# A nanobody against an Hpt domain-containing protein from Lachnospiraceae

An arginine on one of the target's helices marks this binding site, meeting both the framework and the CDR2 loop of the starting design. The target is an Hpt domain-containing protein from Lachnospiraceae, possibly represented here by a single domain, and the binder is a 112-residue nanobody. All structures and binding outcomes below are computational predictions, and none comes from an experiment.

Target sequence: MGVFIDKLEAYGADTEVGLARFAGDEGLYERCFYMLIDDENFATLQEAVAAKKYDEAFSAAHALKGVVGNLELAPLYQAVSVAVESLRASKLDNIEAEVAKVAEEYEKIKAL

Starting nanobody: EVQLVESGGGLVQAGGSLRLSCVASGIDSGFDSFAWYRQPPGNERDWVATIMGGFKLYADSVKGRFTVSRDNAKNTLYLQMNSLEPEDTATYYCWDGYVLIWGQGTLVTVSS

The two are predicted to dock like this:
């Protein structure tokens, strides 16, 4: 098992399921992970919420959820899912705190 | 019953184009990760392209020549292959990374 897989497991990823999604190709799994790290959607989500552009925030959060879910990054997936559902339902009372939780998890995966 | 059925393979001269299709049946929704792989004669199966949560990724050997896309209404994945080279000769397989199944493959032969 490679160093990349070990780091993801320590974060809380389900790497067995994640690796299976890439037909057992650890290198491809790793490449997709670094594409997530460089992805614009998290920054877009933060900016859109700060500007109260909630349609734009939903689009960014929804796109982020799709990638994070496919990579089996469970703690980040849970955080993004909460924000997505709040935005979908226009239940915005806690949206800034929810996006802050996404930011916290995103910084953890960037530090791997 | 869940199935992936590839089509569009055939014999083409170098420099030509082909469009492969992969139709998923028995699956309603939730497809978020699809890929194309290829197996050259006498070789291992190699990754070609992935479409995942809004991301499109390509192997270096096909980047700029191949384009992956989806039609969600038709539950169909496409691979547009342009500027084909003899080295692209292979059986092309569709992969569903969510339900973890392969299609049966479609043969592409590129003659010089």
């Amino acid at each position: 098992m490679g160093v990349f897989i070990d780091k993801l497991e320590a974060y809380g990823a389900d790497t067995e399921v994640g690796l299976a999604r890439f037909a057992g190709d650890e290198g491809l799994y790793e490449r997709c992970f670094y594409m997530l790290i460089d992805d614009e959607n998290f920054a877009t989500l933060q900016e859109a919420v700060a500007a109260k552009k909630y349609d734009e925030a939903f689009s960014a959060a929804h796109a982020l959820k799709g990638v994070v879910g496919n990579l089996e990054l469970a703690p980040l997936y849970q955080a993004v899912s909460v924000a997505v559902e709040s935005l979908r339902a226009s239940k915005l009372d806690n949206i800034e705190a929810e996006v802050a939780k996404v930011a916290e998890e995103y910084e953890k995966i960037k530090a791997l | 019953e869940v199935q992936l059925v590839e089509s569009g393979g055939g014999l083409v001269q170098a420099g030509g184009s082909l469009r492969l299709s992969c139709v998923a049946s028995g699956i309603d929704s939730g497809f978020d990760s699809f890929a194309w792989y290829r197996q050259p004669p006498g070789n291992e199966r190699d990754w070609v392209a992935t479409i995942m949560g809004g991301f499109k990724l390509y192997a270096d050997s096909v980047k700029g020549r191949f384009t992956v896309s989806r039609d969600n209404a038709k539950n169909t994945l496409y691979l547009q292959m342009n500027s084909l080279e003899p080295e692209d000769t292979a059986t092309y397989y569709c992969w569903d990374g969510y339900v973890l199944i392969w299609g049966q493959g479609t043969l592409v032969t590129v003659s010089s």

Numbering is sequential along each chain and follows no antibody scheme. The arginine is target Arg31, which packs against binder Trp47 and Leu57 and hydrogen-bonds to the backbone of binder Tyr58. In CDR2, Phe55 rests on target Met35, Leu36, Asp39 and Val67, and Met52 on target Phe22, Cys32 and Asn70. Binder Trp95, Leu100 and Trp102 cover target Ala20, Arg21 and Ala23.

All mutations are in the binder. Each variant is built on and compared with the baseline, the best design up to that point.

## The CDR2 face

F55P with Y58E is expected to weaken the complex. Proline keeps target Met35 and Val67 but does not reach Leu36 or Asp39, and Glu58 loses the backbone hydrogen bond to target Arg31. The short, rigid proline is probably a poor substitute for the aromatic ring, although either mutation could contribute.

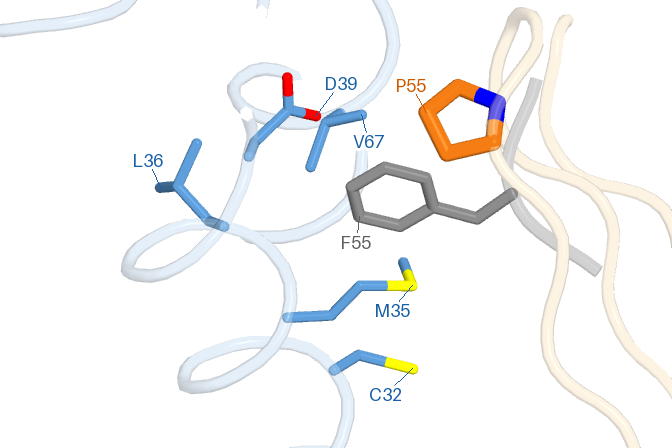
F55P beside target Met35, Leu36, Asp39 and Val67, with the old side chain in gray, the new one in orange and target residues in blue. Throughout, dashed lines are the polar contacts of just the one model drawn; a bond that most other predictions lack is treated as absent in the text.

For L57F with Y58E, the prediction is essentially unaltered binding. Phe57 covers target Arg31, Cys32 and Met35 as leucine does, and this time Glu58 keeps the backbone hydrogen bond. Position 57 appears to accept a larger hydrophobic group, and the tyrosine ring at 58 seems dispensable here. The baseline stays as it is.

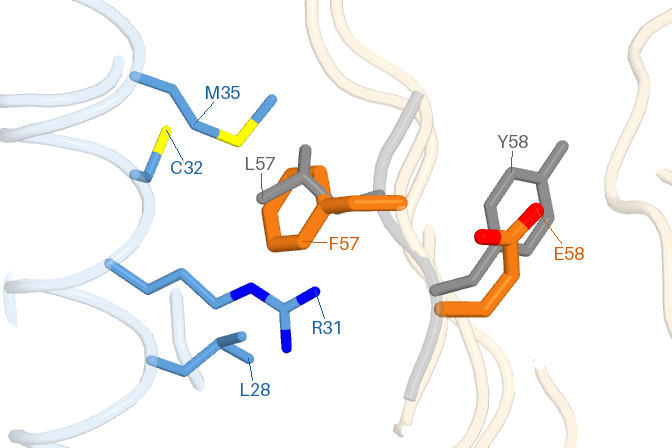
L57F and Y58E near target Leu28, Arg31, Cys32 and Met35.

When S33G and L57R are introduced, the modelled complex is far weaker. Position 33 only grazes target Asn70, before and after. Arg57 keeps target Met35 but gives up Arg31 and Cys32, which suggests that a positive side chain is ill-suited to packing beside the target's own arginine.

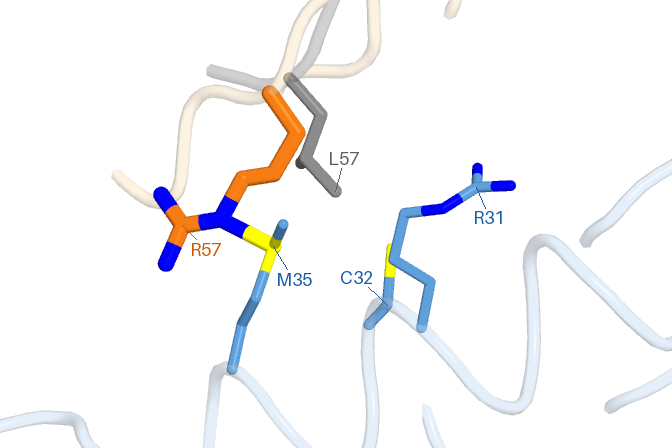
L57R with target Arg31, Cys32 and Met35.

G53S with F55T is expected to loosen the complex. Ser53 settles against target Gly66, where glycine makes only glancing contact. Thr55, however, holds Met35 alone, leaving target Leu36, Asp39 and Val67. As with proline, a short residue at 55 seems unable to span this surface.

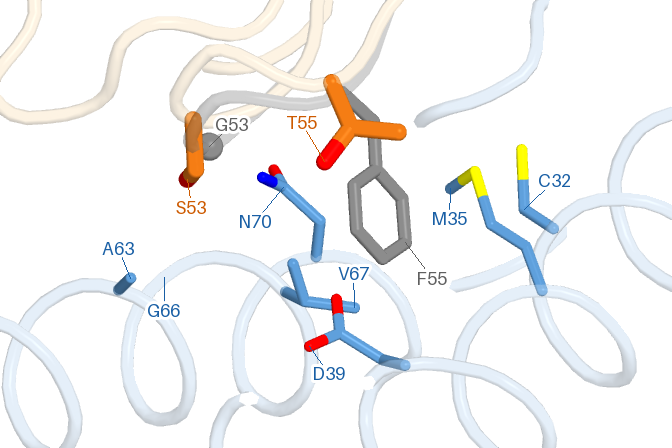
F55T and G53S with target Met35, Asp39, Gly66 and Val67.

The prediction for G54H with F55M is improved binding. Gly54 has no stable contact, whereas His54 hydrogen-bonds to target Asp39 and packs against Ala63 and Val67. The long, flexible Met55 retains the partners of phenylalanine. The added histidine contacts are a plausible source of the gain, though the mutations are not tested separately. Both enter the baseline.

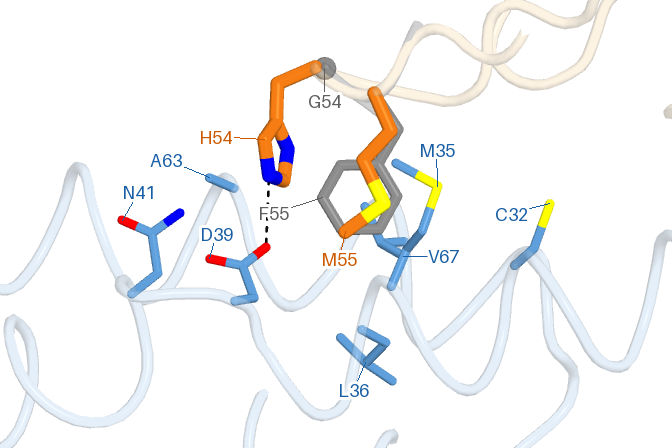
F55M and G54H among target Met35, Leu36, Asp39, Ala63 and Val67.

## The surface from Arg31 to Asp39

With H54K and Y98E, the predicted complex is weaker. Lys54 finds no lasting partner, so the hydrogen bond to target Asp39 and the packing on Ala63 and Val67 disappear. Position 98 stays at the fringe of target Arg21. A positive charge near Asp39 does not seem to replace a ring that can both pack and donate a hydrogen bond.

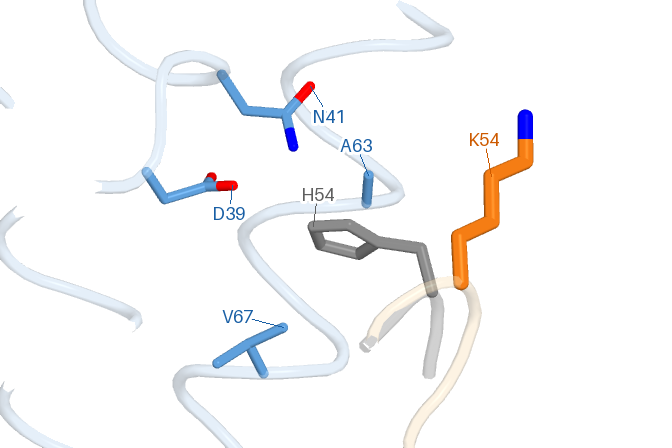
H54K near target Asp39, Ala63 and Val67.

D32E with L57R is expected to weaken the complex greatly. Binder position 32 remains marginal to target Asn70. Arg57 places its charge close to target Arg31 and keeps only Met35, while binder Trp47 and Tyr58 also lose hold of Arg31. A second large drop with L57R, under a different companion mutation, points to this arginine, probably through repulsion and lost packing.

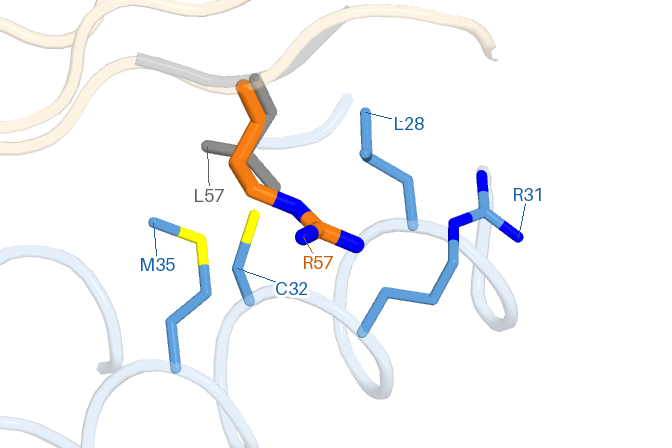
L57R facing target Arg31, Cys32 and Met35.

Modelling of L57H with W95M gives impaired binding. His57 hydrogen-bonds to target Arg31 but leaves Cys32, and binder Trp47 and Tyr58 again lose their Arg31 contacts. Met95 still packs on target Ala23 but lacks the indole NH that bonds to the Arg21 backbone. The new polar contact apparently does not cover these losses.

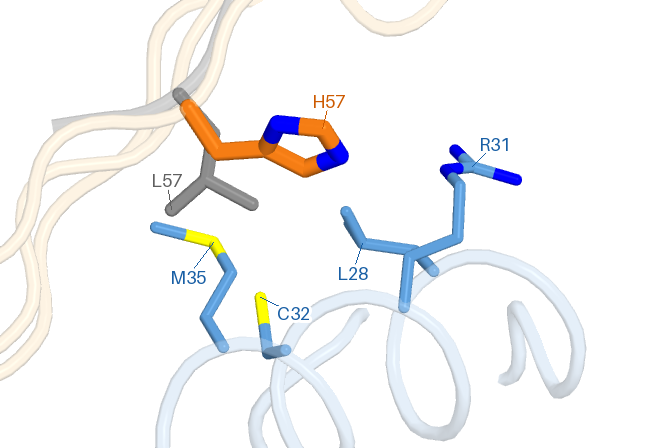
L57H with target Arg31, Cys32 and Met35.

When M55D and K56L are introduced, the computed complex is much weaker. Asp55 retains only the packing on target Met35 and brings a negative charge near target Asp39, and binder His54 loses its hydrogen bond to that residue. Position 56 goes from slight contact to none. Repulsion and the loss of hydrophobic cover are the likely causes.

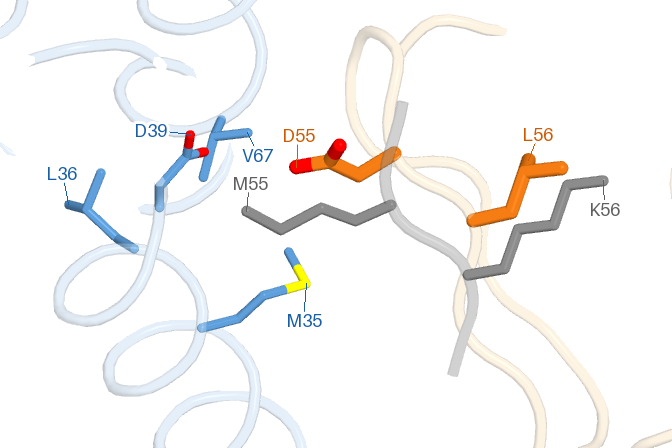
M55D and K56L beside target Met35, Leu36, Asp39 and Val67.

T50V with M55E is expected to weaken the complex sharply. Val50 packs on target Leu28, which threonine only brushes. Glu55 behaves like aspartate: it keeps Met35, sits close to the like charge of Asp39, and is accompanied by loss of the His54 hydrogen bond. Extra length does not appear to make an acid acceptable here.

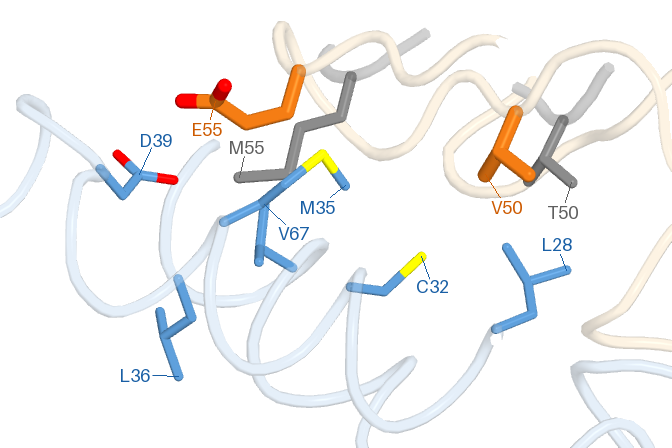
M55E and T50V with target Leu28, Met35, Asp39 and Val67.

## The surface around Arg21 and Asn70

For D32Q with G97D, the prediction is poorer binding. Asp97 packs on target Arg21, bonds to it through its backbone and hydrogen-bonds to Asn70, all well beyond the light touch of glycine. Gln32 has no stable contact, and binder Met52 slips off target Leu71. These changes do not clearly explain the decline.

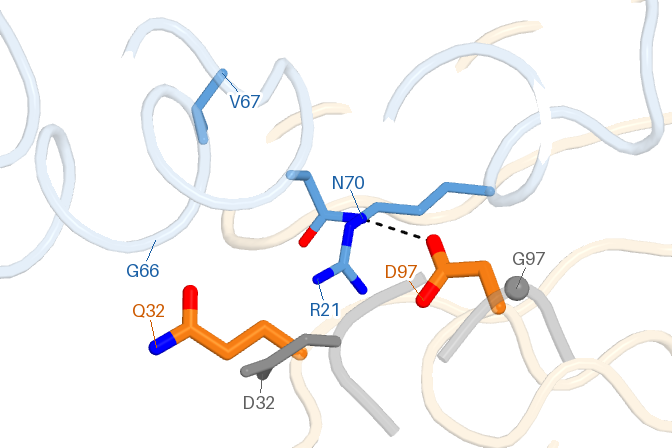
G97D and D32Q near target Arg21 and Asn70.

With K56Y and Y98G, the modelled complex is about as tight as the baseline, and neither mutation is kept. Position 56 only skims target Met35, and position 98 only skims target Arg21, with either residue. That a whole aromatic ring can be removed at 98 suggests it contributes little.

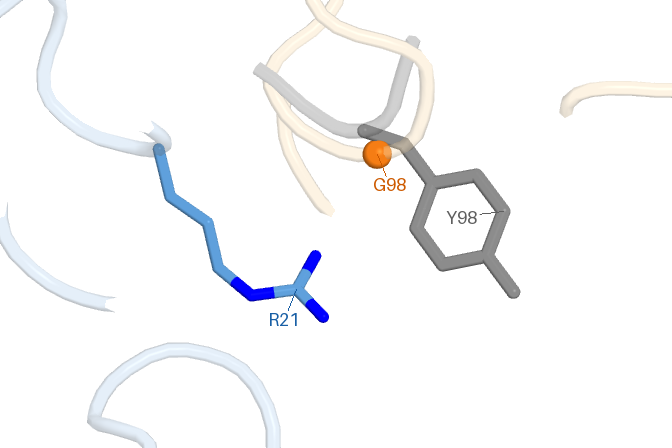
Y98G next to target Arg21.

M55R with G97W is expected to weaken the complex severely. Arg55 forms a salt bridge with target Asp39 and a hydrogen bond to the Met35 backbone, but abandons Leu36 and Val67. Trp97 hydrogen-bonds with target Arg21 and packs on Arg21, Phe22 and Asn70, while binder Met52 loses Phe22. Lost hydrophobic packing at 55 or crowding at 97 may outweigh the many new contacts.

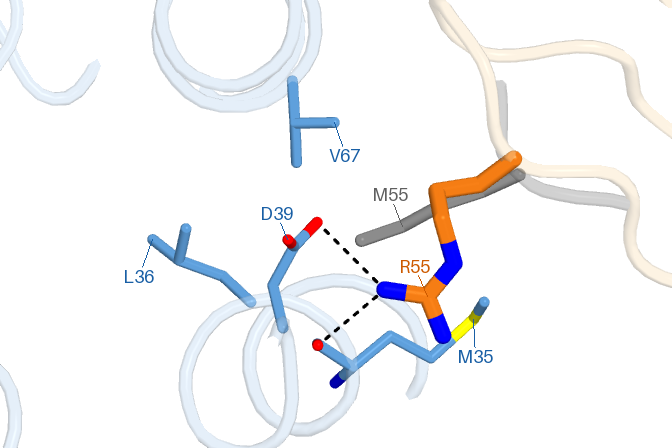
M55R with target Met35, Leu36, Asp39 and Val67.

Modelling of S29D with S33L shows little change in binding. Position 29 has no steady contact in either form. Leu33 packs on target Phe22 and Asn70, where serine merely grazes Arg21 and Asn70. The added packing brings no evident benefit in this pairing, and the baseline is retained.

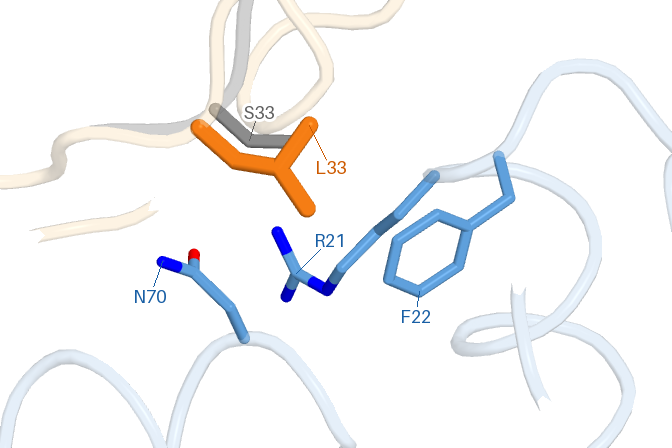
S33L beside target Arg21, Phe22 and Asn70.

When S33I and G97Q are introduced, the predicted complex is weaker. Ile33 packs on target Asn70 without reaching Phe22, and Gln97 packs on target Arg21 and hydrogen-bonds to its backbone. Once more, a side chain at 97 adds contacts in a variant that fares worse. The loop may need glycine's flexibility or small size, though the contacts do not show this.

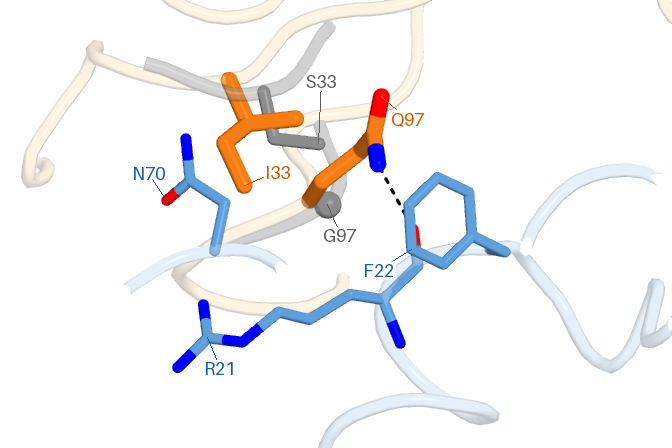
G97Q and S33I with target Arg21, Phe22 and Asn70.

## The surface from Phe22 to Val67

S33L with M52L is expected to strengthen the complex. Leu33 now covers target Arg21, Phe22 and Asn70. Leu52 keeps target Cys32, Asn70 and Leu71 and exchanges Phe22 for Val67, while binder Met55 releases Leu36 and Asp39. Because S33L gives no gain alongside S29D, the benefit probably comes from M52L or from the two leucines sharing this largely nonpolar surface. Both join the baseline.

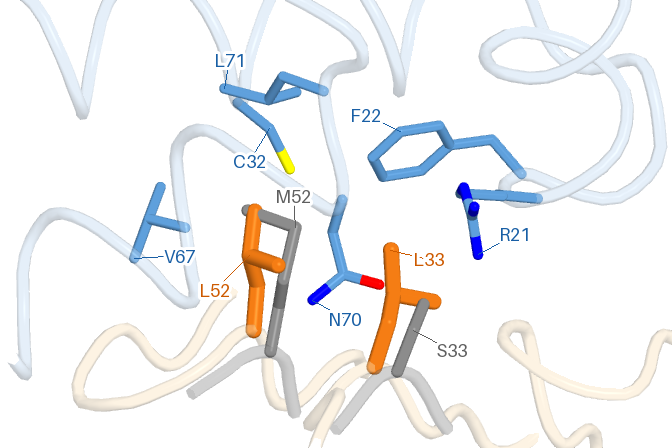
M52L and S33L among target Phe22, Cys32, Val67, Asn70 and Leu71.

The prediction for L33E with G97L is impaired binding. Glu33 gains a hydrogen bond to target Asn70 but loses the packing on Arg21 and Phe22. Leu97 keeps glycine's backbone bond and packs on those same residues, while binder Leu52 loses target Val67. Covering Phe22 from position 97 does not seem equivalent to covering it from 33.

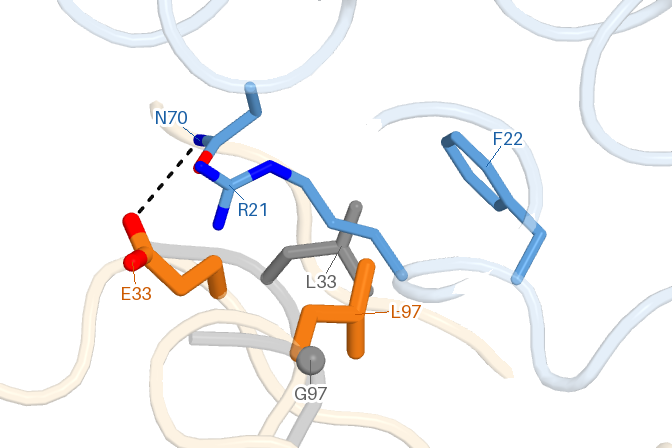
L33E and G97L near target Arg21, Phe22 and Asn70.

With F34M and G53V, the modelled complex is tighter. Val53 packs against target Ala63, Gly66 and Val67, where glycine only brushes Val67. A compact hydrophobic group plausibly suits the shallow surface that alanine and glycine leave on a helix. Position 34 has no stable target contact, although an indirect effect cannot be excluded. Both mutations are carried forward.

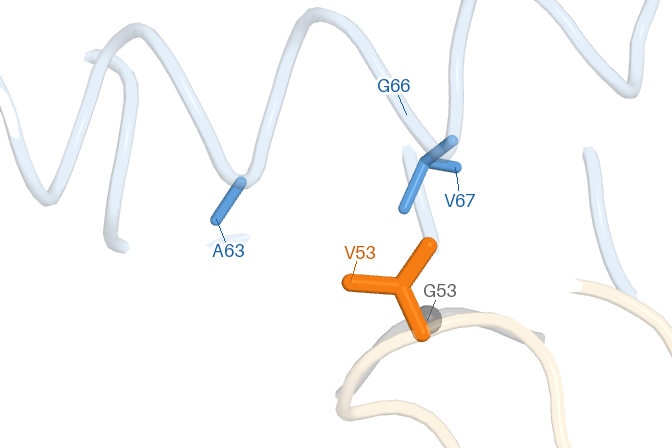
G53V against target Ala63, Gly66 and Val67.

## The assembled complex

This last variant is the best design overall. It carries S33L, F34M, M52L, G53V, G54H and F55M, and it is predicted to bind far better than the starting nanobody, with a confidently modelled interface.

Final nanobody: EVQLVESGGGLVQAGGSLRLSCVASGIDSGFDLMAWYRQPPGNERDWVATILVHMKLYADSVKGRFTVSRDNAKNTLYLQMNSLEPEDTATYYCWDGYVLIWGQGTLVTVSS

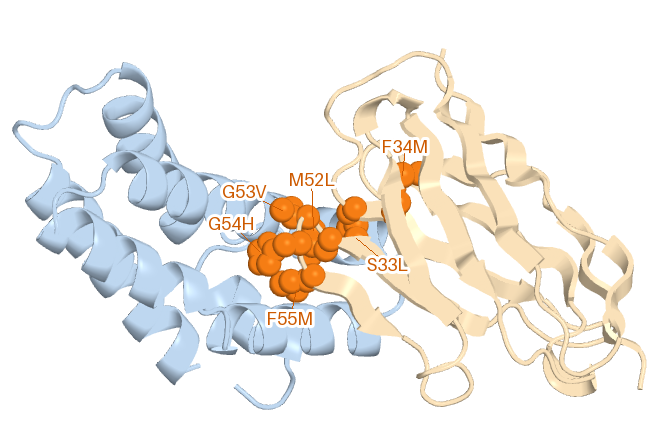
The whole final complex, with the target in pale blue, the binder in pale orange and side chains that differ from the start as orange spheres.

## What the target wants from a binder

The predictions favor a mostly hydrophobic CDR2 lying across the target's helices. Leucine at binder position 52 covers target Cys32, Val67, Asn70 and Leu71, and valine at 53 fits over Ala63, Gly66 and Val67. Position 55 calls for a large nonpolar residue, such as methionine or phenylalanine, on target Met35 and Val67. Position 57 takes leucine or phenylalanine against target Arg31, Cys32 and Met35. The favored partner for target Asp39 is a hydrogen-bonding histidine at 54.

Around this core, the best-predicted design has binder Leu33 on target Arg21, Phe22 and Asn70, and it keeps binder Trp47 and the backbone of residue 58 on target Arg31. Binder Trp95 and the backbone of Gly97 hydrogen-bond with target Arg21, while Leu100 and Trp102 cover target Ala20 and Ala23. Binder positions 29, 56 and 98 appear to matter little.

The predictions disfavor short or charged residues at 55, even one that forms a salt bridge, as well as arginine or histidine at 57, lysine at 54 and glutamate at 33. Every variant that replaces Gly97 also fares worse. Because the mutations come in pairs, these preferences are inferences, firmest for positions 55, 57 and 97, where the pattern repeats. Overall, the modelled site rewards well-fitted nonpolar packing more reliably than added charges or hydrogen bonds.